# Editing an antibody Fv against a RelE/ParE family toxin

The target is a type II toxin-antitoxin system RelE/ParE family toxin from an Erysipelotrichia bacterium: MNFRVYFSKYAYQQLNQLEEANRVLLLGWLKKNLEGTNAPRLLGHPLKNILFGHYKFVVGRFRLLILIEDKKLVVLKINETK

The starting binder is an antibody Fv: VH: EVKLEESGGGLVQPGGSMKLSCAASGFTFSNHAMDWVRQSPEKGLEWVAEINSKAYGYATNYAESVKGRFTISRDDSRSVVYLQMNNLKPEDTGIYYCTGNNLAYWGQGTTLTVSS VL: DIVLTQSPASLAVSLGQRATISCRASESLATPDYDGLNWFQQKAGQPPKFLIYAGVILYSGVPARFSGSGSGTDFSLIIHPVEEDDTAVYFCQQSHKYPWTFGGGTKLEIK

Numbering runs sequentially along each chain. All structures and binding outcomes here are computed, and none has been measured.

The site centres on target loop P46 to F52, with neighbouring strands and the helix residue Y10. It mixes hydrophobic side chains (I50, L51, L76) with basic ones (K48, K56, R63, K77). In the starting model, the heavy chain meets the loop, while the light chain spans loop and strands. Each design is built on the best so far, called the working design, and compared with it.

## Design 1

Light-chain Y53K, applied to the starting binder, is predicted to yield a far looser binder. This framework tyrosine lies against target L51 and H54 and hydrogen-bonds to H54. With lysine, no reliable complex emerges. A flexible, charged chain is probably a poor substitute for the ring and its hydroxyl.

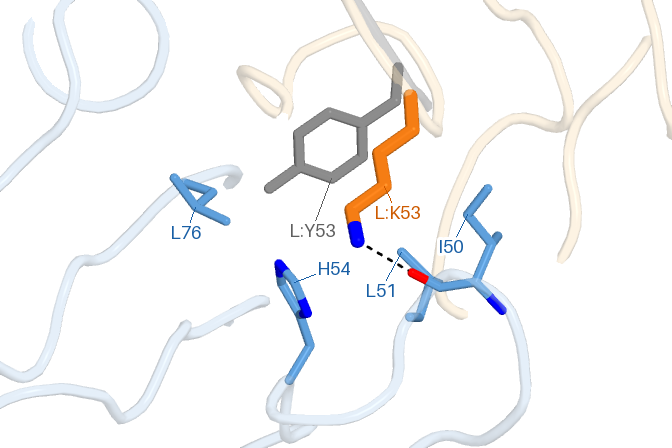
Light-chain Y53K near target I50, L51, H54 and L76, with the old side chain gray, the new one orange and target residues blue. The close-ups each come from a single predicted structure, whose polar contacts are dashed; the description keeps to bonds found in a majority of the models.

## Design 2

Per the model, heavy-chain N102V probably leaves recognition of the target intact. This CDR-H3 asparagine touches target I50 and hydrogen-bonds to the backbone of target N49. Valine keeps only the I50 contact, suggesting that the bond is dispensable. The edit is not carried forward.

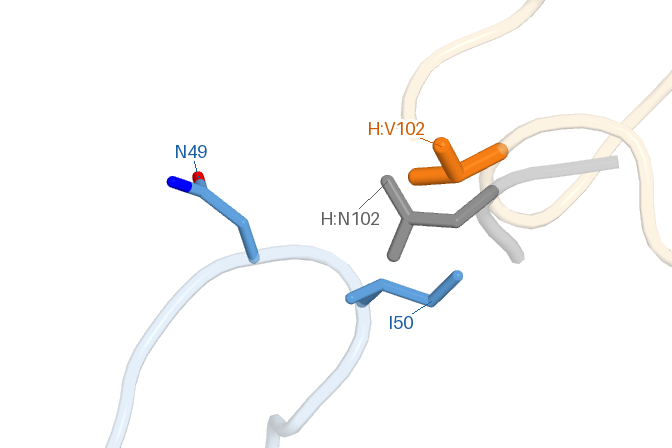
Heavy-chain N102V beside target N49 and I50.

## Design 3

The light-chain G55A variant, set against the working design, is predicted to bind about equally well. Neither residue makes a lasting target contact from this CDR-L2 position, so the added methyl seems to have little to act on. Glycine stays.

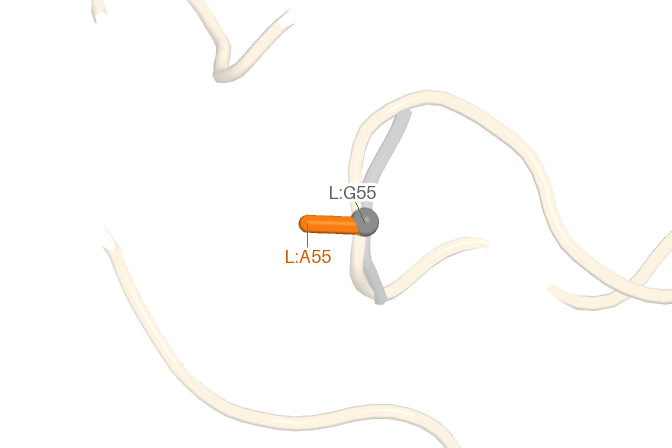
Light-chain G55A, with no target residue close enough to draw.

## Design 4

For light-chain Y53I, the predicted change in binding is a large decrease, and the Fv can no longer be placed with confidence. Isoleucine is hydrophobic, but lacks tyrosine's flat ring and cannot hydrogen-bond to target H54. Together with the lysine result, this suggests that the surface at target L51 and H54 needs more than hydrophobicity or length. Tyrosine stays.

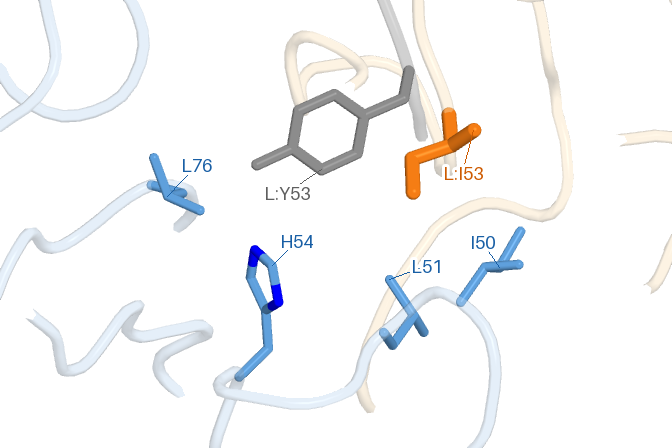
Light-chain Y53I near target I50, L51, H54 and L76.

## Design 5

Light-chain D33L + V56A is predicted to yield a much looser binder. In CDR-L1, D33 forms salt bridges with target K56 and R63, while V56 in CDR-L2 rests on target Y10 and K77. The variant has no dependable bound arrangement. Lost charge pairing, reduced packing or both could be responsible, and both edits are dropped.

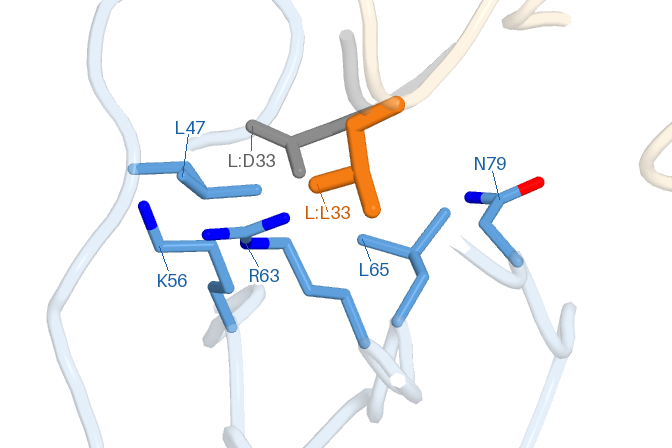
Light-chain D33L among target L47, K56, R63, L65 and N79.

## Design 6

Per the model, heavy-chain N102L + light-chain Y34T probably impairs recognition. Both original residues touch target I50, and the CDR-L1 tyrosine also covers target L51. The new contacts are unknown because the docking is uncertain. Since heavy-chain position 102 tolerates valine, suspicion falls on the lost ring, although the larger leucine may contribute. Neither edit is kept.

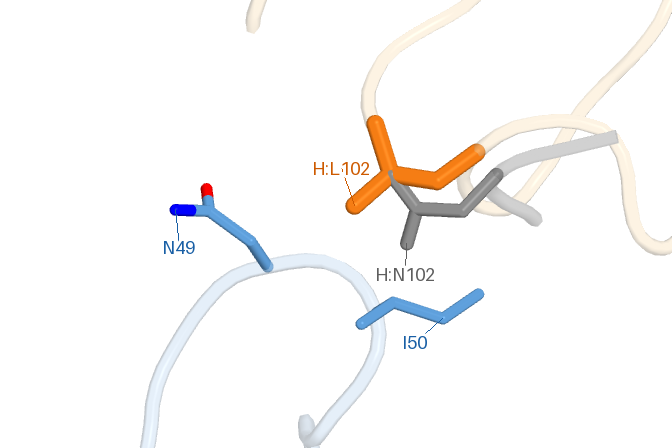
Heavy-chain N102L beside target N49 and I50.

## Design 7

The light-chain D33S variant is a far weaker predicted binder than the working design, with no convincing complex. Aspartate pairs with target K56 and R63, and its backbone hydrogen-bonds to target N79. Serine is polar but uncharged, so the missing salt bridges are the likely cause. Losing them could also suffice to explain design 5. Aspartate stays.

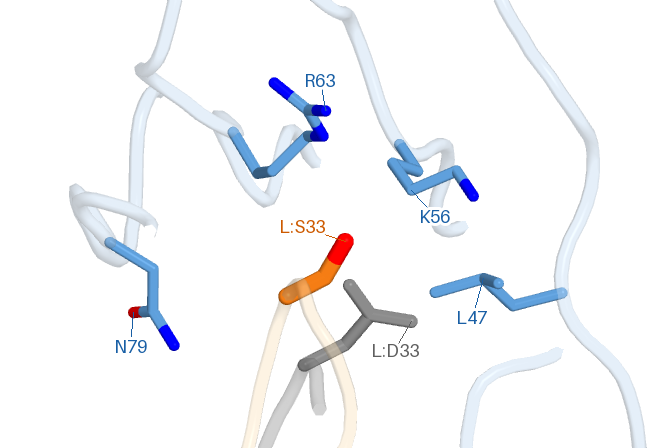
Light-chain D33S among target L47, K56, R63 and N79.

## Design 8

For heavy-chain Y56H + light-chain Y34T, computed binding decreases. The heavy-chain tyrosine, in CDR-H2, leans on target K48, and the light-chain tyrosine covers target I50 and L51. With both made smaller, the model finds no settled placement, and the pair is discarded. Light-chain Y34T is shared with design 6, which strengthens the suspicion without isolating it.

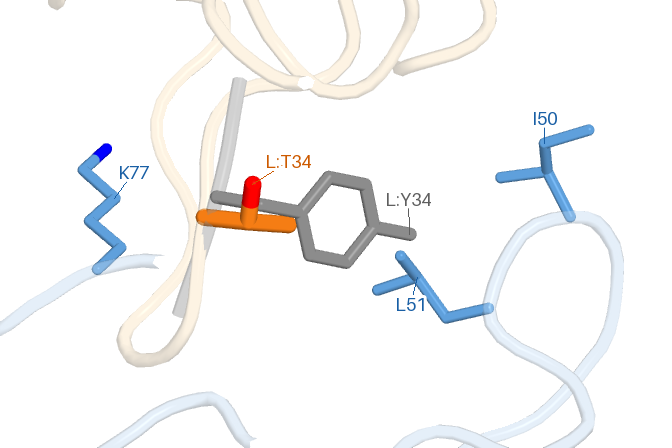
Light-chain Y34T near target I50, L51 and K77.

## Design 9

Light-chain S95N, applied to the working design, is predicted to yield a tighter binder. This CDR-L3 residue only grazes target I50, before and after. The new contacts arise elsewhere: heavy-chain N52 hydrogen-bonds to target N49, while heavy-chain Y56 rests against N49 and bonds to its backbone. The edit may act indirectly, adjusting how the target loop sits between the chains. It joins the working design.

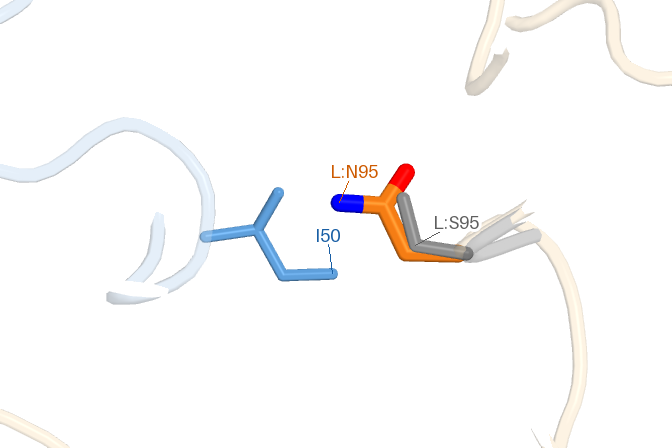
Light-chain S95N near target I50.

## Design 10

Per the model, heavy-chain H32Y probably enhances recognition. Both residues meet target F52 from CDR-H1, but tyrosine's larger ring plausibly suits that aromatic partner better.

Nearby, heavy-chain N101 gains contact with target L51 and a hydrogen bond to the backbone of target F52, and heavy-chain N102 settles against target N49. The contacts gained in design 9 disappear, so they seem replaceable. The edit is carried forward alongside light-chain S95N.

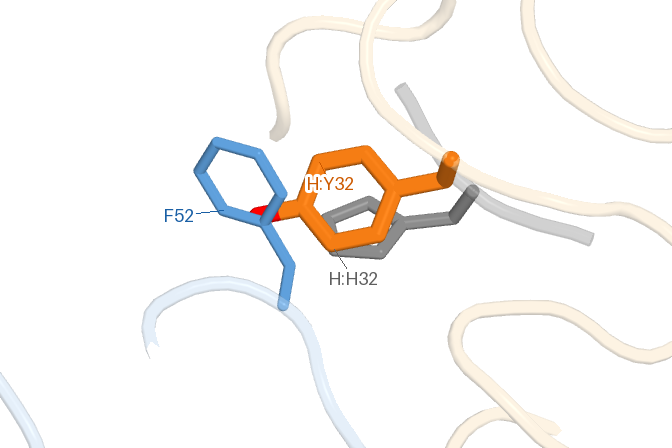
Heavy-chain H32Y beside target F52.

## Design 11

The heavy-chain N101E variant, set against the working design, is expected to bind far more weakly. The CDR-H3 asparagine touches target L51 and bonds to the backbone of target F52, whereas glutamate holds no steady contact. Longer, charged and without an amide donor, it probably fits poorly against this hydrophobic stretch.

Heavy-chain A104 also loses contact with target L51, and new hydrogen bonds to target N49 and R63 elsewhere evidently do not compensate. Asparagine stays.

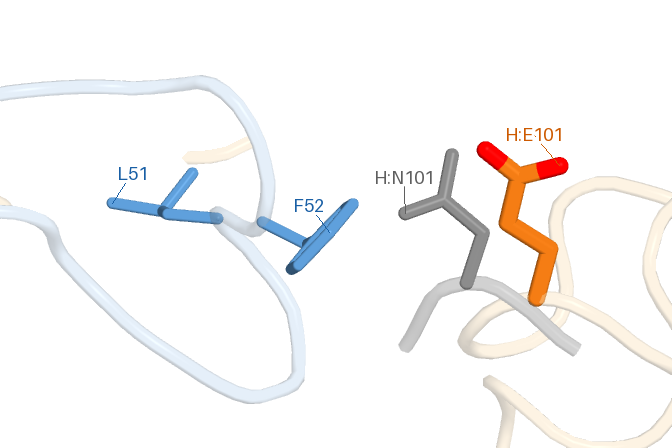
Heavy-chain N101E beside target L51 and F52.

## Design 12

For heavy-chain N102G, predicted binding is essentially unchanged. Asparagine lies against target N49 and I50, while glycine merely brushes target L51. As with valine, the result suggests that this position depends little on its asparagine, unlike its neighbour at 101. The edit is not adopted.

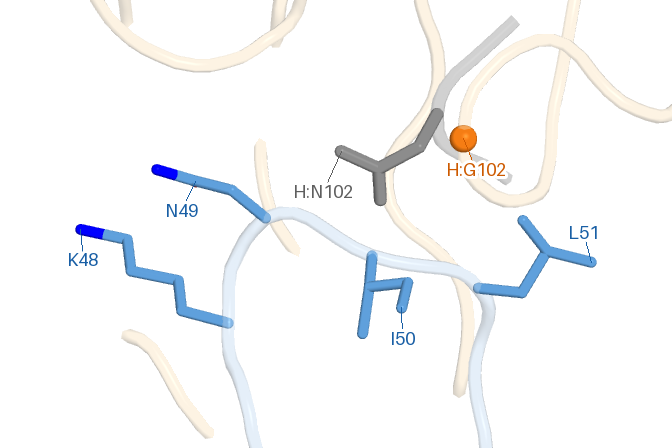
Heavy-chain N102G near target K48, N49, I50 and L51.

## Design 13

Light-chain H96L is predicted to yield a binder roughly equivalent to the working design. Neither side chain consistently reaches the target from this CDR-L3 position, so the extra hydrophobicity presumably finds no partner. Histidine stays.

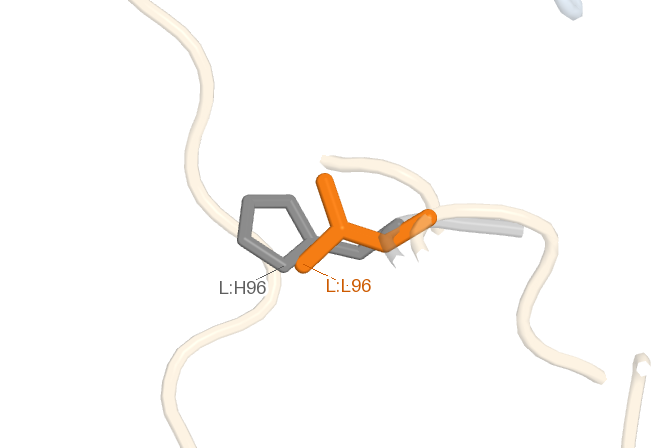
Light-chain H96L, with no target residue near enough to show.

## Design 14

Per the model, heavy-chain A33V + light-chain P32L probably enhances recognition. Heavy-chain position 33, in CDR-H1, has no stable target contact with either residue. Light-chain position 32, in CDR-L1, rests on target R63 with both. These contacts do not explain the gain. Leucine might fit the arginine's aliphatic stem better, or valine might steady its own loop, but neither is tested alone. Both are carried forward.

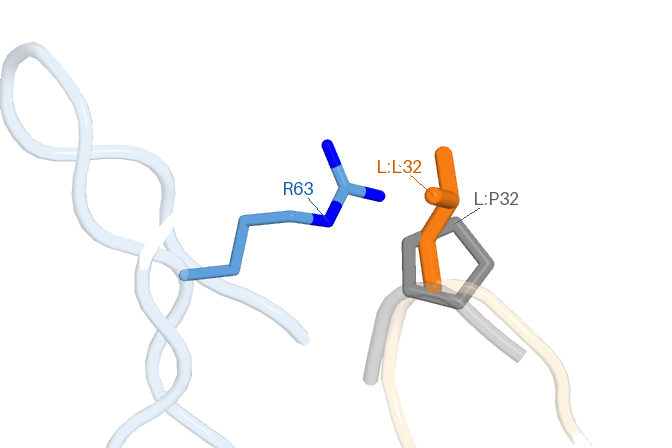
Light-chain P32L beside target R63.

## Design 15

The heavy-chain N31F + light-chain Y34E variant is a much weaker predicted binder than the working design. Heavy-chain N31, in CDR-H1, touches target F52. Light-chain Y34 by now lies on target L47 and I50 and hydrogen-bonds to the backbone of target K48. The variant gives no trustworthy complex. Putting a carboxylate against hydrophobic residues is a plausible cause, though phenylalanine could also crowd target F52. Both edits are dropped.

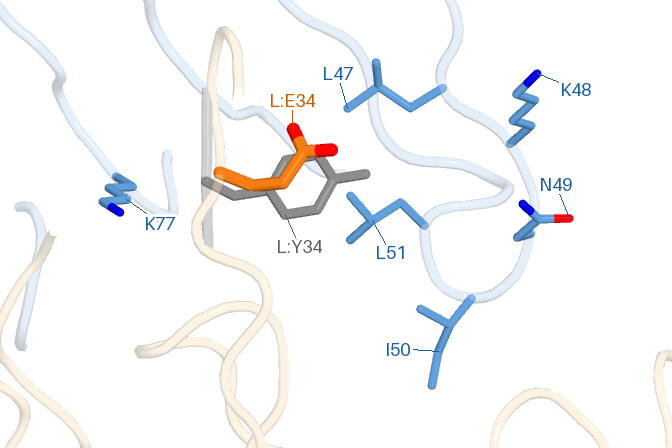
Light-chain Y34E near target L47, K48, I50 and L51.

## What this target wants from a binder

The overall best is design 14, which combines heavy-chain H32Y + A33V with light-chain P32L + S95N. Its interface is modelled with confidence, and its predicted binding is far better than that of the starting Fv.

Its sequence is: VH: EVKLEESGGGLVQPGGSMKLSCAASGFTFSNYVMDWVRQSPEKGLEWVAEINSKAYGYATNYAESVKGRFTISRDDSRSVVYLQMNNLKPEDTGIYYCTGNNLAYWGQGTTLTVSS VL: DIVLTQSPASLAVSLGQRATISCRASESLATLDYDGLNWFQQKAGQPPKFLIYAGVILYSGVPARFSGSGSGTDFSLIIHPVEEDDTAVYFCQQNHKYPWTFGGGTKLEIK

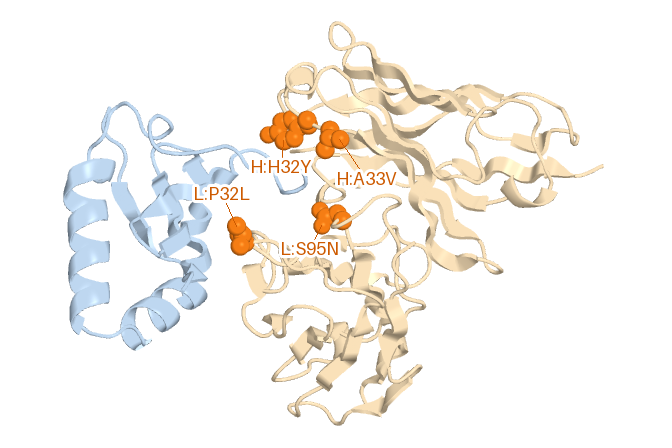
The whole final complex, with the target pale blue, the binder pale orange and side chains that differ from the start as orange spheres.

The predictions favor three anchors, each supported by single edits: an acidic light-chain D33 facing target K56 and R63, an aromatic, hydrogen-bonding light-chain Y53 at target L51 and H54, and a neutral amide at heavy-chain N101 for the backbone of target F52. Light-chain Y34 also appears worth keeping, although it is only ever changed alongside another residue.

Around these anchors, they favor tyrosine at heavy-chain 32 against target F52, and asparagine at light-chain 95, which bonds to the backbone of target N49 in the final model. Heavy-chain V33 and light-chain L32 are favored as a pair. The single edits at heavy-chain 102 and light-chain 55 and 96 make little difference.

The predictions argue against neutralizing the aspartate, replacing the interface tyrosines of the light chain with non-aromatic residues, and placing charge against the hydrophobic part of the target loop. Although the site is rich in basic residues, an acid appears useful where it can pair directly with them.